Engineer: A tyrosine ends the chain of our target, Putative Immunity protein 63 from Marinoscillum, and sits at the edge of the binding site.

The target sequence is: MTIEEVQNEMRRMAQLIGAKSDQLPTVCRLQGGGRPNINISDDGLLSYEAYERGLQVFCYTFTDLEELMYHTFQHVVPAMASAHAMEMDPSGQDFHKHFLIKKIELMSRIKPEWGQRVEDEYNQAPY

The starting minibinder is: MSKKEEFARELLEKAFKGNPDKQRKLFEKLLEILENSEYYDSIEELAADLYKIILEAQKELGGEDSKDFSRINDIIWMIVFFFLKFR

Co-folded model of the target and the binder:
């Protein structure tokens, strides 16, 4: 698994939902300041990580690129879904509903099974 | 209590049921930033401080489960945009 392979797959998925490059993590280019970075270890282990002031804030590891991408886009999509809900619900009475519907729809654009997975996960632990 | 505060409180109560300290800490930090929103030079600058709140929440609440990370992220983005809409 190369840096270019991860970047290309992530960019392909981002185009499907209209996400811009500044909404995505860096790939093997840790910048700090809390900006998420995808790291690829020498033995091919993938991680989604962030550092602030030299300290690790989080680190999640994956053996499969598809699982890494699912996690990545669950981090990208909520801002887009919130912006949509802000535009579509003038009263604010249905904001949460508009958010969830849009989140599921955006993940479905990437892969239909990801939209279903998001809905299933929400139903198991609603918020 | 305002409509904005009620929205935020209800989301945090569902997300962190049984942990009122975490609910309170996150609510107070979010409210502080959003009540001072007029002092930011741009929406991008406000979003940077919001992202810091997400990182702090992940550090304090998320632990090792990526599903907790995603849930916290959703909640904070919803609260911020709701507050921006009704500021």
């Amino acid at each position: 698994m190369t840096i270019e392979e991860v970047q290309n797959e992530m960019r392909r998925m981002a185009q499907l939902i209209g996400a811009k490059s500044d909404q995505l993590p860096t790939v093997c280019r840790l910048q700090g300041g809390g900006r998420p970075n995808i790291n690829i270890s020498d033995d091919g282990l993938l991680s989604y990580e962030a550092y602030e002031r030299g300290l690790q804030v989080f680190c999640y590891t994956f053996t499969d690129l598809e699982e890494l991408m699912y996690h990545t886009f669950q981090h990208v999509v909520p801002a887009m879904a919130s912006a949509h809900a802000m535009e579509m619900d003038p009263s604010g009475q249905d904001f949460h509903k508009h958010f969830l519907i849009k989140k599921i729809e955006l993940m479905s654009r990437i892969k239909p099974e990801w939209g279903q997975r998001v809905e299933d996960e929400y139903n198991q632990a609603p918020y | 209590m305002s409509k904005k505060e009620e929205f935020a409180r209800e989301l945090l109560e569902k997300a962190f049921k049984g942990n009122p300290d975490k609910q309170r800490k996150l609510f107070e930090k979010l409210l502080e930033i959003l009540e001072n929103s007029e002092y930011y030079d741009s929406i991008e600058e406000l979003a940077a401080d919001l992202y810091k709140i997400i990182l702090e929440a992940q550090k304090e609440l998320g632990g090792e489960d990526s599903k907790d990370f995603s849930r916290i992220n959703d909640i904070i983005w919803m609260i911020v945009f709701f507050f921006l809409k009704f500021r």

How does it sit?

Analyst: The binder's helix 4 lies along the target's helices and reaches that tyrosine, Tyr127, while helix 3 faces the target's strands. Nothing here is measured in a lab: structures and outcomes alike come from a computational model. Each design mutates the incumbent, the best binder so far, and is compared with it.

Engineer: What does alanine 48 to methionine, in helix 3, do?

Analyst: Predicted affinity is about the same. Alanine has no steady contact, and methionine reaches the target's Gly34 and Val57, but without evident benefit. Alanine stays.

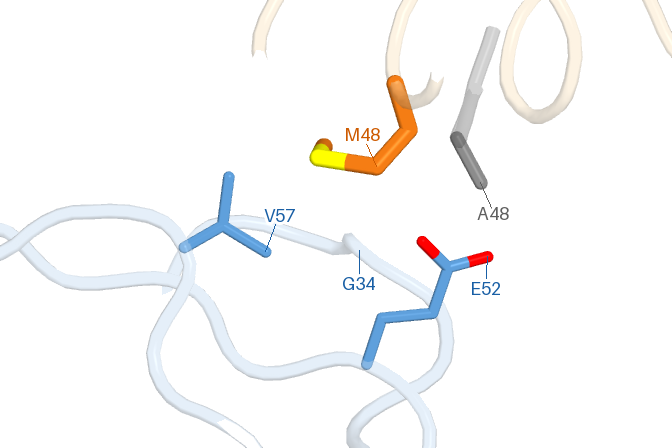
Alanine 48 to methionine near the target's Gly34 and Val57, with the old side chain gray, the new orange and target residues blue. Each close-up shows one of several predicted models, with close polar atoms joined by dashes; some don't hold up in repeat predictions, and the text doesn't count them.

Engineer: And tyrosine 51 to arginine with lysine 85 to glutamine?

Analyst: Predicted affinity falls, so both are dropped. Tyrosine rests against the target's Gly34, Pro36 and His75, whereas arginine only grazes Gly34. Glutamine, late in helix 4, keeps lysine's hydrogen bonds to the target backbone. That makes the lost ring the likelier cause, though neither mutation is isolated.

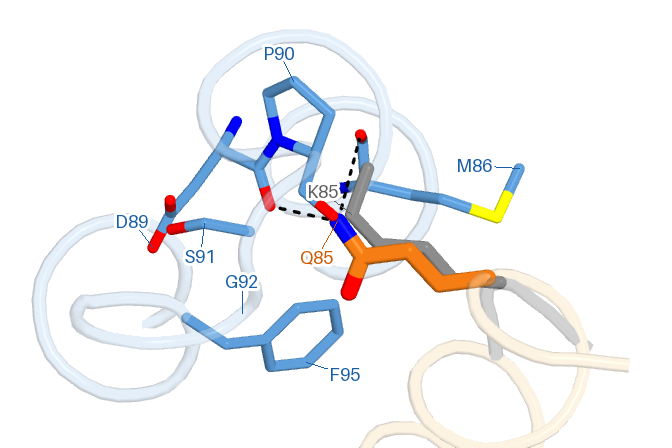
Lysine 85 to glutamine beside the target's Met86, Asp89 and Pro90.

Engineer: What about methionine 78 to alanine, in helix 4?

Analyst: The modelled interaction gets much weaker. Methionine nestles among the target's Phe95, His96, Phe99 and Tyr127, while alanine reaches only Phe95, and a backbone hydrogen bond to the target's Ser82 disappears. This aromatic pocket probably needs a sizeable nonpolar side chain. Methionine stays.

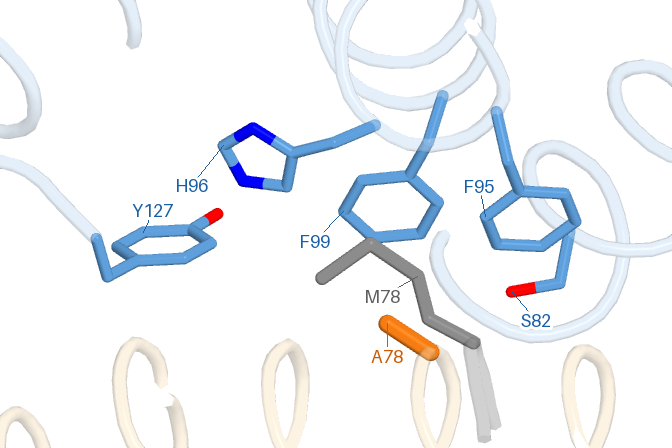
Methionine 78 to alanine among the target's Phe95, His96, Phe99 and Tyr127.

Engineer: Lysine 59 to tyrosine, in helix 3?

Analyst: Predicted affinity barely moves, and the incumbent stands. Tyrosine meets the target's Val57, where lysine has no steady partner. The binder's Gln58 gains a hydrogen bond to the target's His75 while its Asn73 loses one, so gains and losses may cancel.

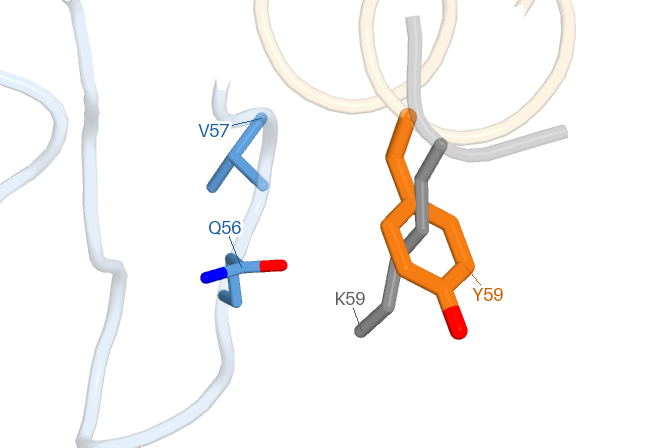
Lysine 59 to tyrosine near the target's Gln56 and Val57.

Engineer: How does glutamate 44 to glutamine with lysine 52 to arginine fare?

Analyst: Predicted affinity is higher, making this the incumbent. Neither residue at 44 holds a target contact. Lysine only brushes the target's Glu52, but arginine forms a salt bridge with it. Arginine's broad charged tip suits a carboxylate, although removing the negative charge at 44 could also contribute.

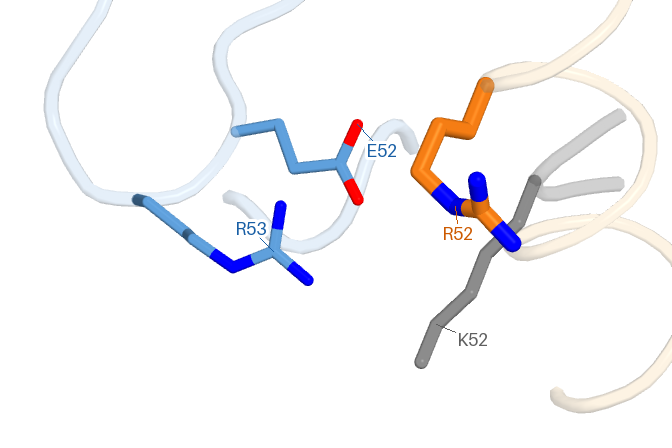
Lysine 52 to arginine beside the target's Glu52 and Arg53.

Engineer: Now tyrosine 51 to methionine?

Analyst: It is favored by the calculation and carried forward. In the incumbent, tyrosine merely skims the target's His75. Methionine settles against the target's Val57 and Phe58, and the binder's Arg52 now leans on the target's Leu55 and Val57. A flexible nonpolar chain seems to fit this greasy strand better.

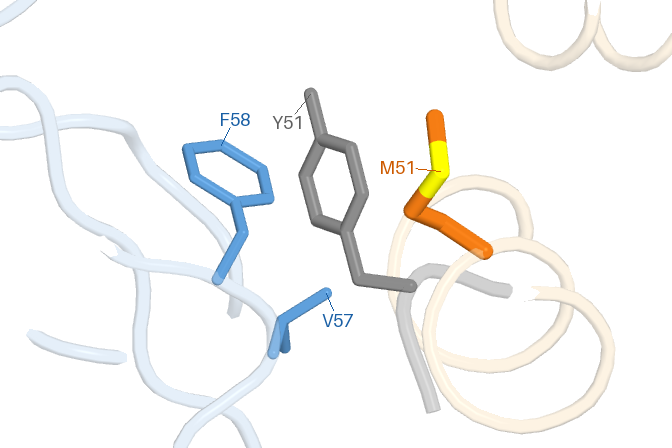
Tyrosine 51 to methionine by the target's Val57 and Phe58.

Engineer: Tyrosine 40 to phenylalanine, in a loop, with asparagine 73 to histidine, in helix 4?

Analyst: The pair is expected to hurt and is discarded. Position 40 loses only a faint touch on the target's Arg53. Histidine lies against the target's His75 and Pro78 but lacks asparagine's hydrogen bond to the His75 backbone. That loss may matter, though the mutations come together.

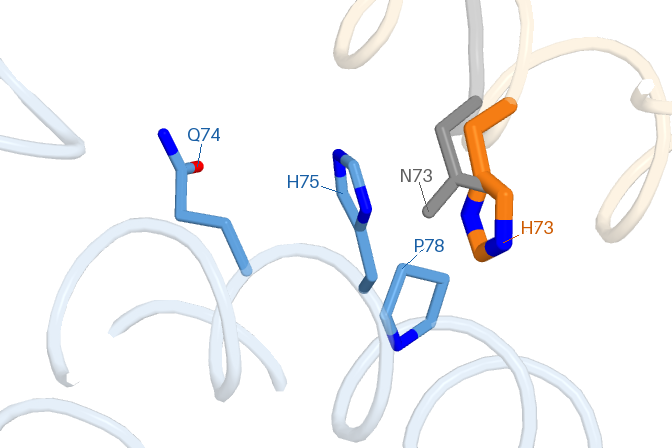
Asparagine 73 to histidine near the target's Gln74, His75 and Pro78.

Engineer: What happens with leucine 11 to glutamate, in helix 1?

Analyst: Predicted affinity is lower, so leucine remains. It lightly touches the target's His96 and Tyr127. Glutamate gains a hydrogen bond to His96, but the binder's Phe7 leaves the target's Phe95. A charge beside the aromatic pocket may cost more than the bond repays.

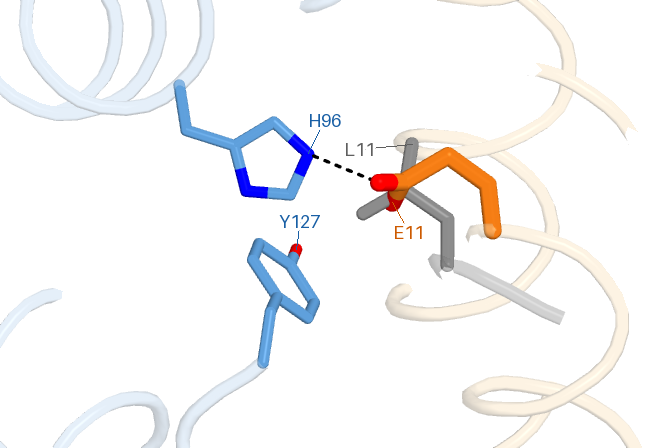
Leucine 11 to glutamate beside the target's His96 and Tyr127.

Engineer: Arginine 71 to lysine, in helix 4?

Analyst: The calculation is indifferent, and arginine stays. Lysine still lies on the target's Tyr127 but gives up contact with its Ala125, including a backbone hydrogen bond, which therefore looks dispensable.

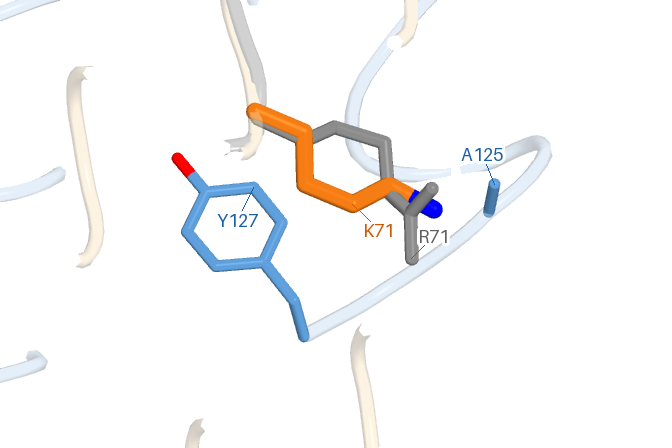
Arginine 71 to lysine near the target's Ala125 and Tyr127.

Engineer: Aspartate 74 to glycine with leucine 84 to phenylalanine, both in helix 4?

Analyst: They are strongly disfavored by the calculation and dropped. The model cannot place this binder reliably, so its contacts are unknown. Aspartate makes a salt bridge with the target's Lys103 and a hydrogen bond to its Tyr127, whereas leucine only grazes its Met86. Glycine can make neither side-chain bond and tends to loosen helices, so it is the likelier culprit, though unproven.

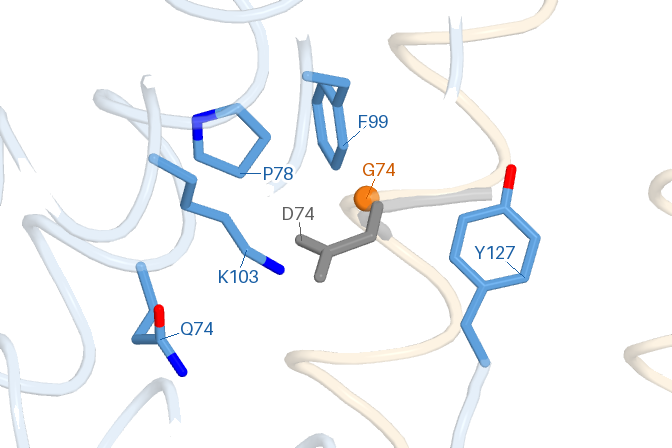
Aspartate 74 to glycine with the target's Phe99, Lys103 and Tyr127.

Engineer: Arginine 71 to lysine again, with lysine 85 to tyrosine?

Analyst: Predicted affinity holds level, leaving the incumbent in place. Lys71 behaves as before. Tyr85 keeps contact with the target's Met86 but loses the hydrogen bond to its Asp89 backbone, while the binder's Phe86 picks up the target's Pro90 and Ser91, perhaps compensating.

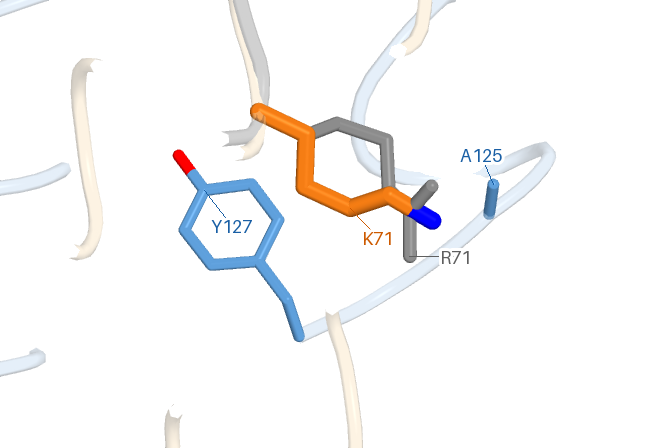
Arginine 71 to lysine beside the target's Ala125 and Tyr127.

Engineer: Arginine 87 to glutamine, at the binder's tail?

Analyst: It makes no real difference to predicted affinity and is not kept. Neither side chain has a lasting target contact.

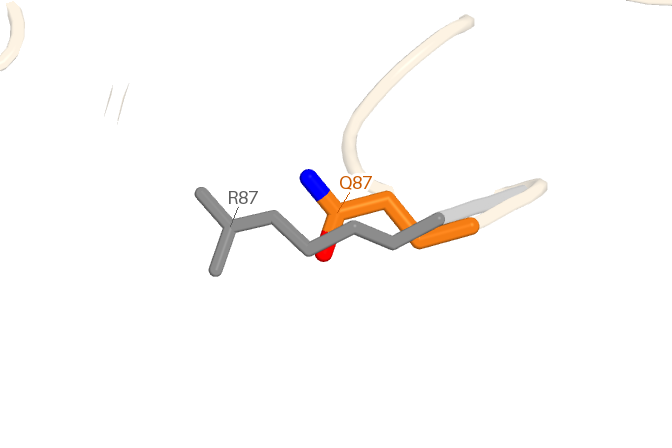
Arginine 87 to glutamine, with no target residue close enough to draw.

Engineer: What does arginine 52 to isoleucine do?

Analyst: The modelled interaction gets weaker, so arginine stays. In this incumbent it lies along the target's Leu55 and Val57, without a steady salt bridge. Isoleucine keeps Val57 and meets the target's Glu52, whose charge is probably a poor match for a nonpolar neighbor.

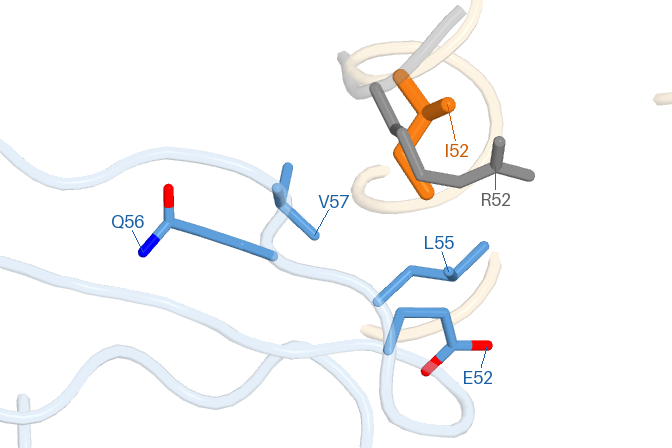
Isoleucine replacing arginine 52 near the target's Glu52, Leu55 and Val57.

Engineer: And arginine 52 to tryptophan with leucine 55 to valine?

Analyst: Predicted affinity falls, and both are discarded. Tryptophan keeps arginine's contacts and adds the target's Glu52. Valine sits on the target's Val57, which leucine only skims, while the binder's Met51 loses it. Removing the positive charge could again be responsible, but valine may share the blame.

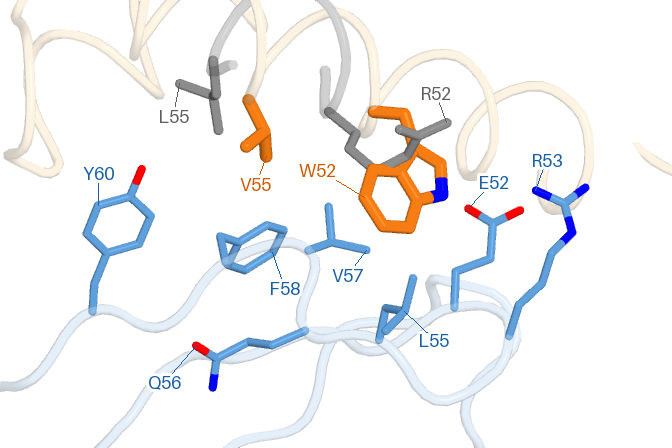
Arginine 52 to tryptophan and leucine 55 to valine facing the target's Glu52, Leu55, Val57 and Phe58.

Engineer: Alanine 48 to isoleucine with lysine 85 to phenylalanine?

Analyst: The modelled interaction is essentially unchanged, and the incumbent stands. Isoleucine extends alanine's contact with the target's Gly34 to its Val57 and Phe58. Phenylalanine loses lysine's hold on the target's Met86, Asp89 and Pro90. The effects may offset each other, or both be small.

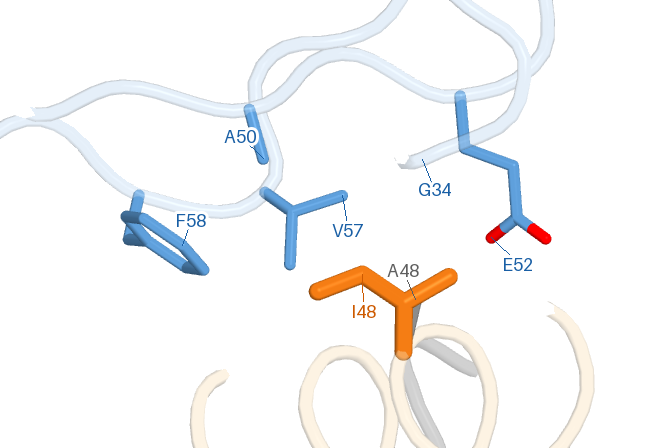
Alanine 48 to isoleucine near the target's Gly34, Val57 and Phe58.

Engineer: Lysine 14 to leucine, in helix 1?

Analyst: That is expected to hurt, so lysine remains. Lysine rests on the target's Tyr127, while leucine finds no steady partner, and the binder's Phe7 slips off the target's Phe95. Lysine's longer reach, or its charge near the target's chain end, may be what counts.

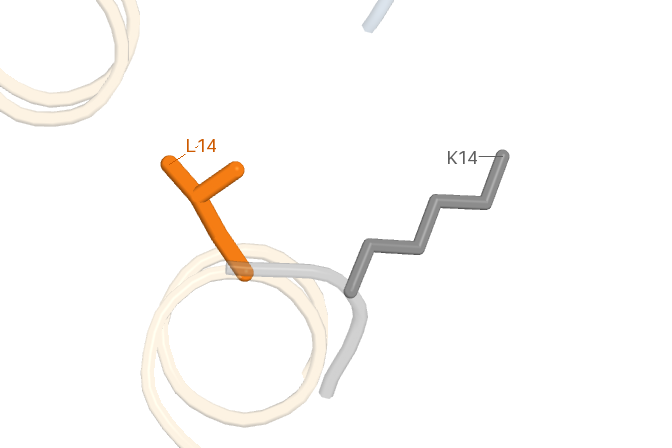
Lysine 14 to leucine, with no target residue near enough to show.

Engineer: Lysine 3 to arginine, in the same helix?

Analyst: Predicted affinity is similar, and lysine stays. Both donate a hydrogen bond to the backbone of the target's Ser91.

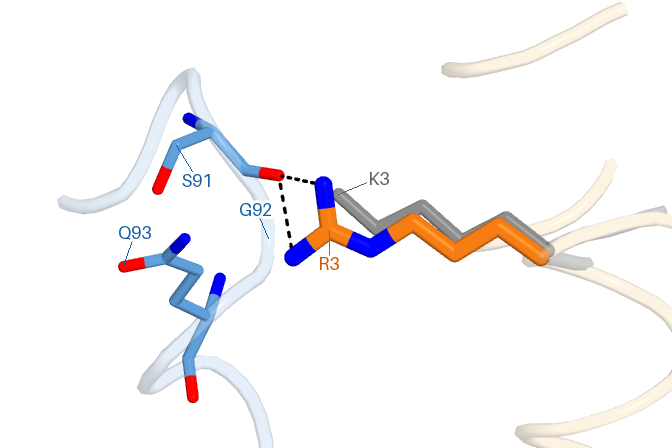
Lysine 3 to arginine by the target's Ser91 and Gly92.

Engineer: What about alanine 48 to methionine with methionine 78 to leucine?

Analyst: Predicted affinity rises, and this becomes the incumbent. Met48 spreads beyond the target's Gly34 to its Ala50, Val57 and Phe58. Leu78 keeps all of methionine's contacts in the aromatic pocket, and may fill it with less flexibility to lose. Met48 alone is neutral in the starting binder, but its neighbors now differ, so neither mutation can take sole credit.

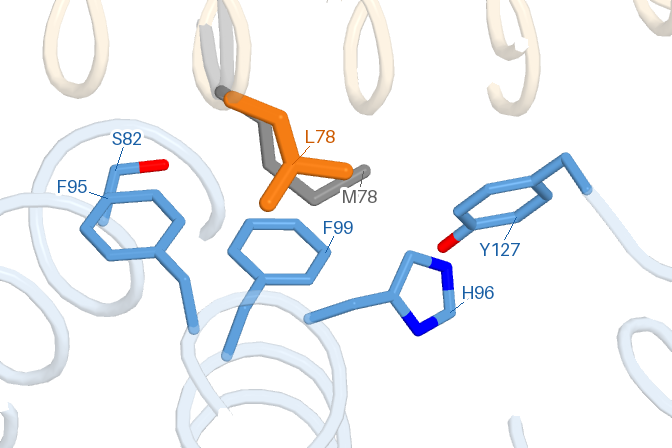
Methionine 78 to leucine among the target's Phe95, His96, Phe99 and Tyr127.

Engineer: Serine 70 to tyrosine with phenylalanine 81 to methionine, in helix 4?

Analyst: Predicted affinity stays about level, so neither is kept. Tyrosine trades serine's hydrogen bond to the target's Gln74 for one to its His71 and adds packing. Methionine retains the target's Ser82, Ala83 and Met86 but loses its Ala79. Backbone hydrogen bonds from the binder's Trp77 and Leu78 to Ser82 also go, possibly offsetting any gain.

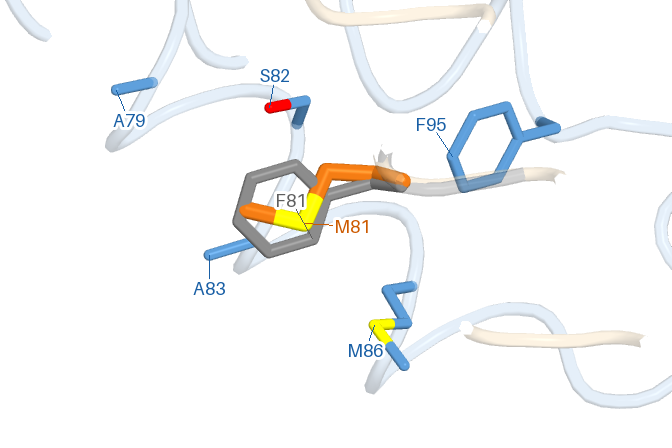
Phenylalanine 81 to methionine near the target's Ala79, Ser82, Ala83 and Met86.

Engineer: Which design is best overall?

Analyst: The one carrying Gln44, Met48, Met51, Arg52 and Leu78. Its predicted affinity is far higher than the start's, and its interface is modelled with confidence.

Its sequence is: MSKKEEFARELLEKAFKGNPDKQRKLFEKLLEILENSEYYDSIQELAMDLMRIILEAQKELGGEDSKDFSRINDIIWLIVFFFLKFR

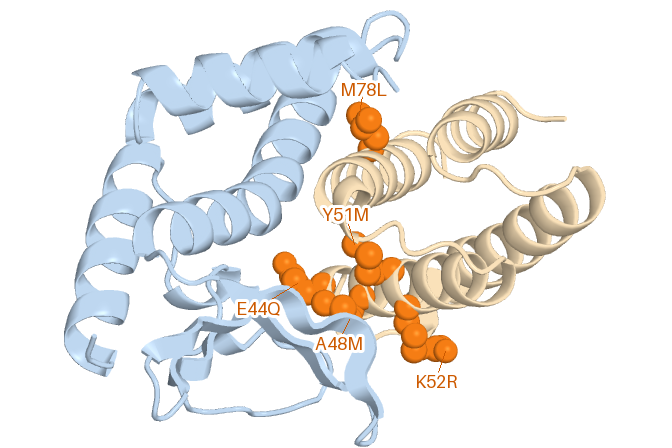
The final complex, with the target pale blue, the binder pale orange and side chains that differ from the start as orange spheres.

Engineer: So what does this target want from a binder?

Analyst: The predictions favor a helix that puts leucine or methionine at binder position 78, into the pocket of the target's Phe95, His96, Phe99 and Tyr127. Around it, the best design keeps Asp74 paired with the target's Lys103, Asn73 bonded to its backbone, and aromatic rings at 69, 77, 81 and 82. Against the target's strands, the predictions favor methionine at binder position 51, with room for another at 48, and arginine at 52 near the target's Glu52. In helix 1, they favor Leu11 and Lys14 beside the target's Tyr127. Binder positions 3, 71, 85 and 87 look more forgiving. They disfavor alanine at 78, glutamate at 11, leucine at 14 and nonpolar residues at 52, and, less certainly, glycine at 74, histidine at 73 and arginine at 51.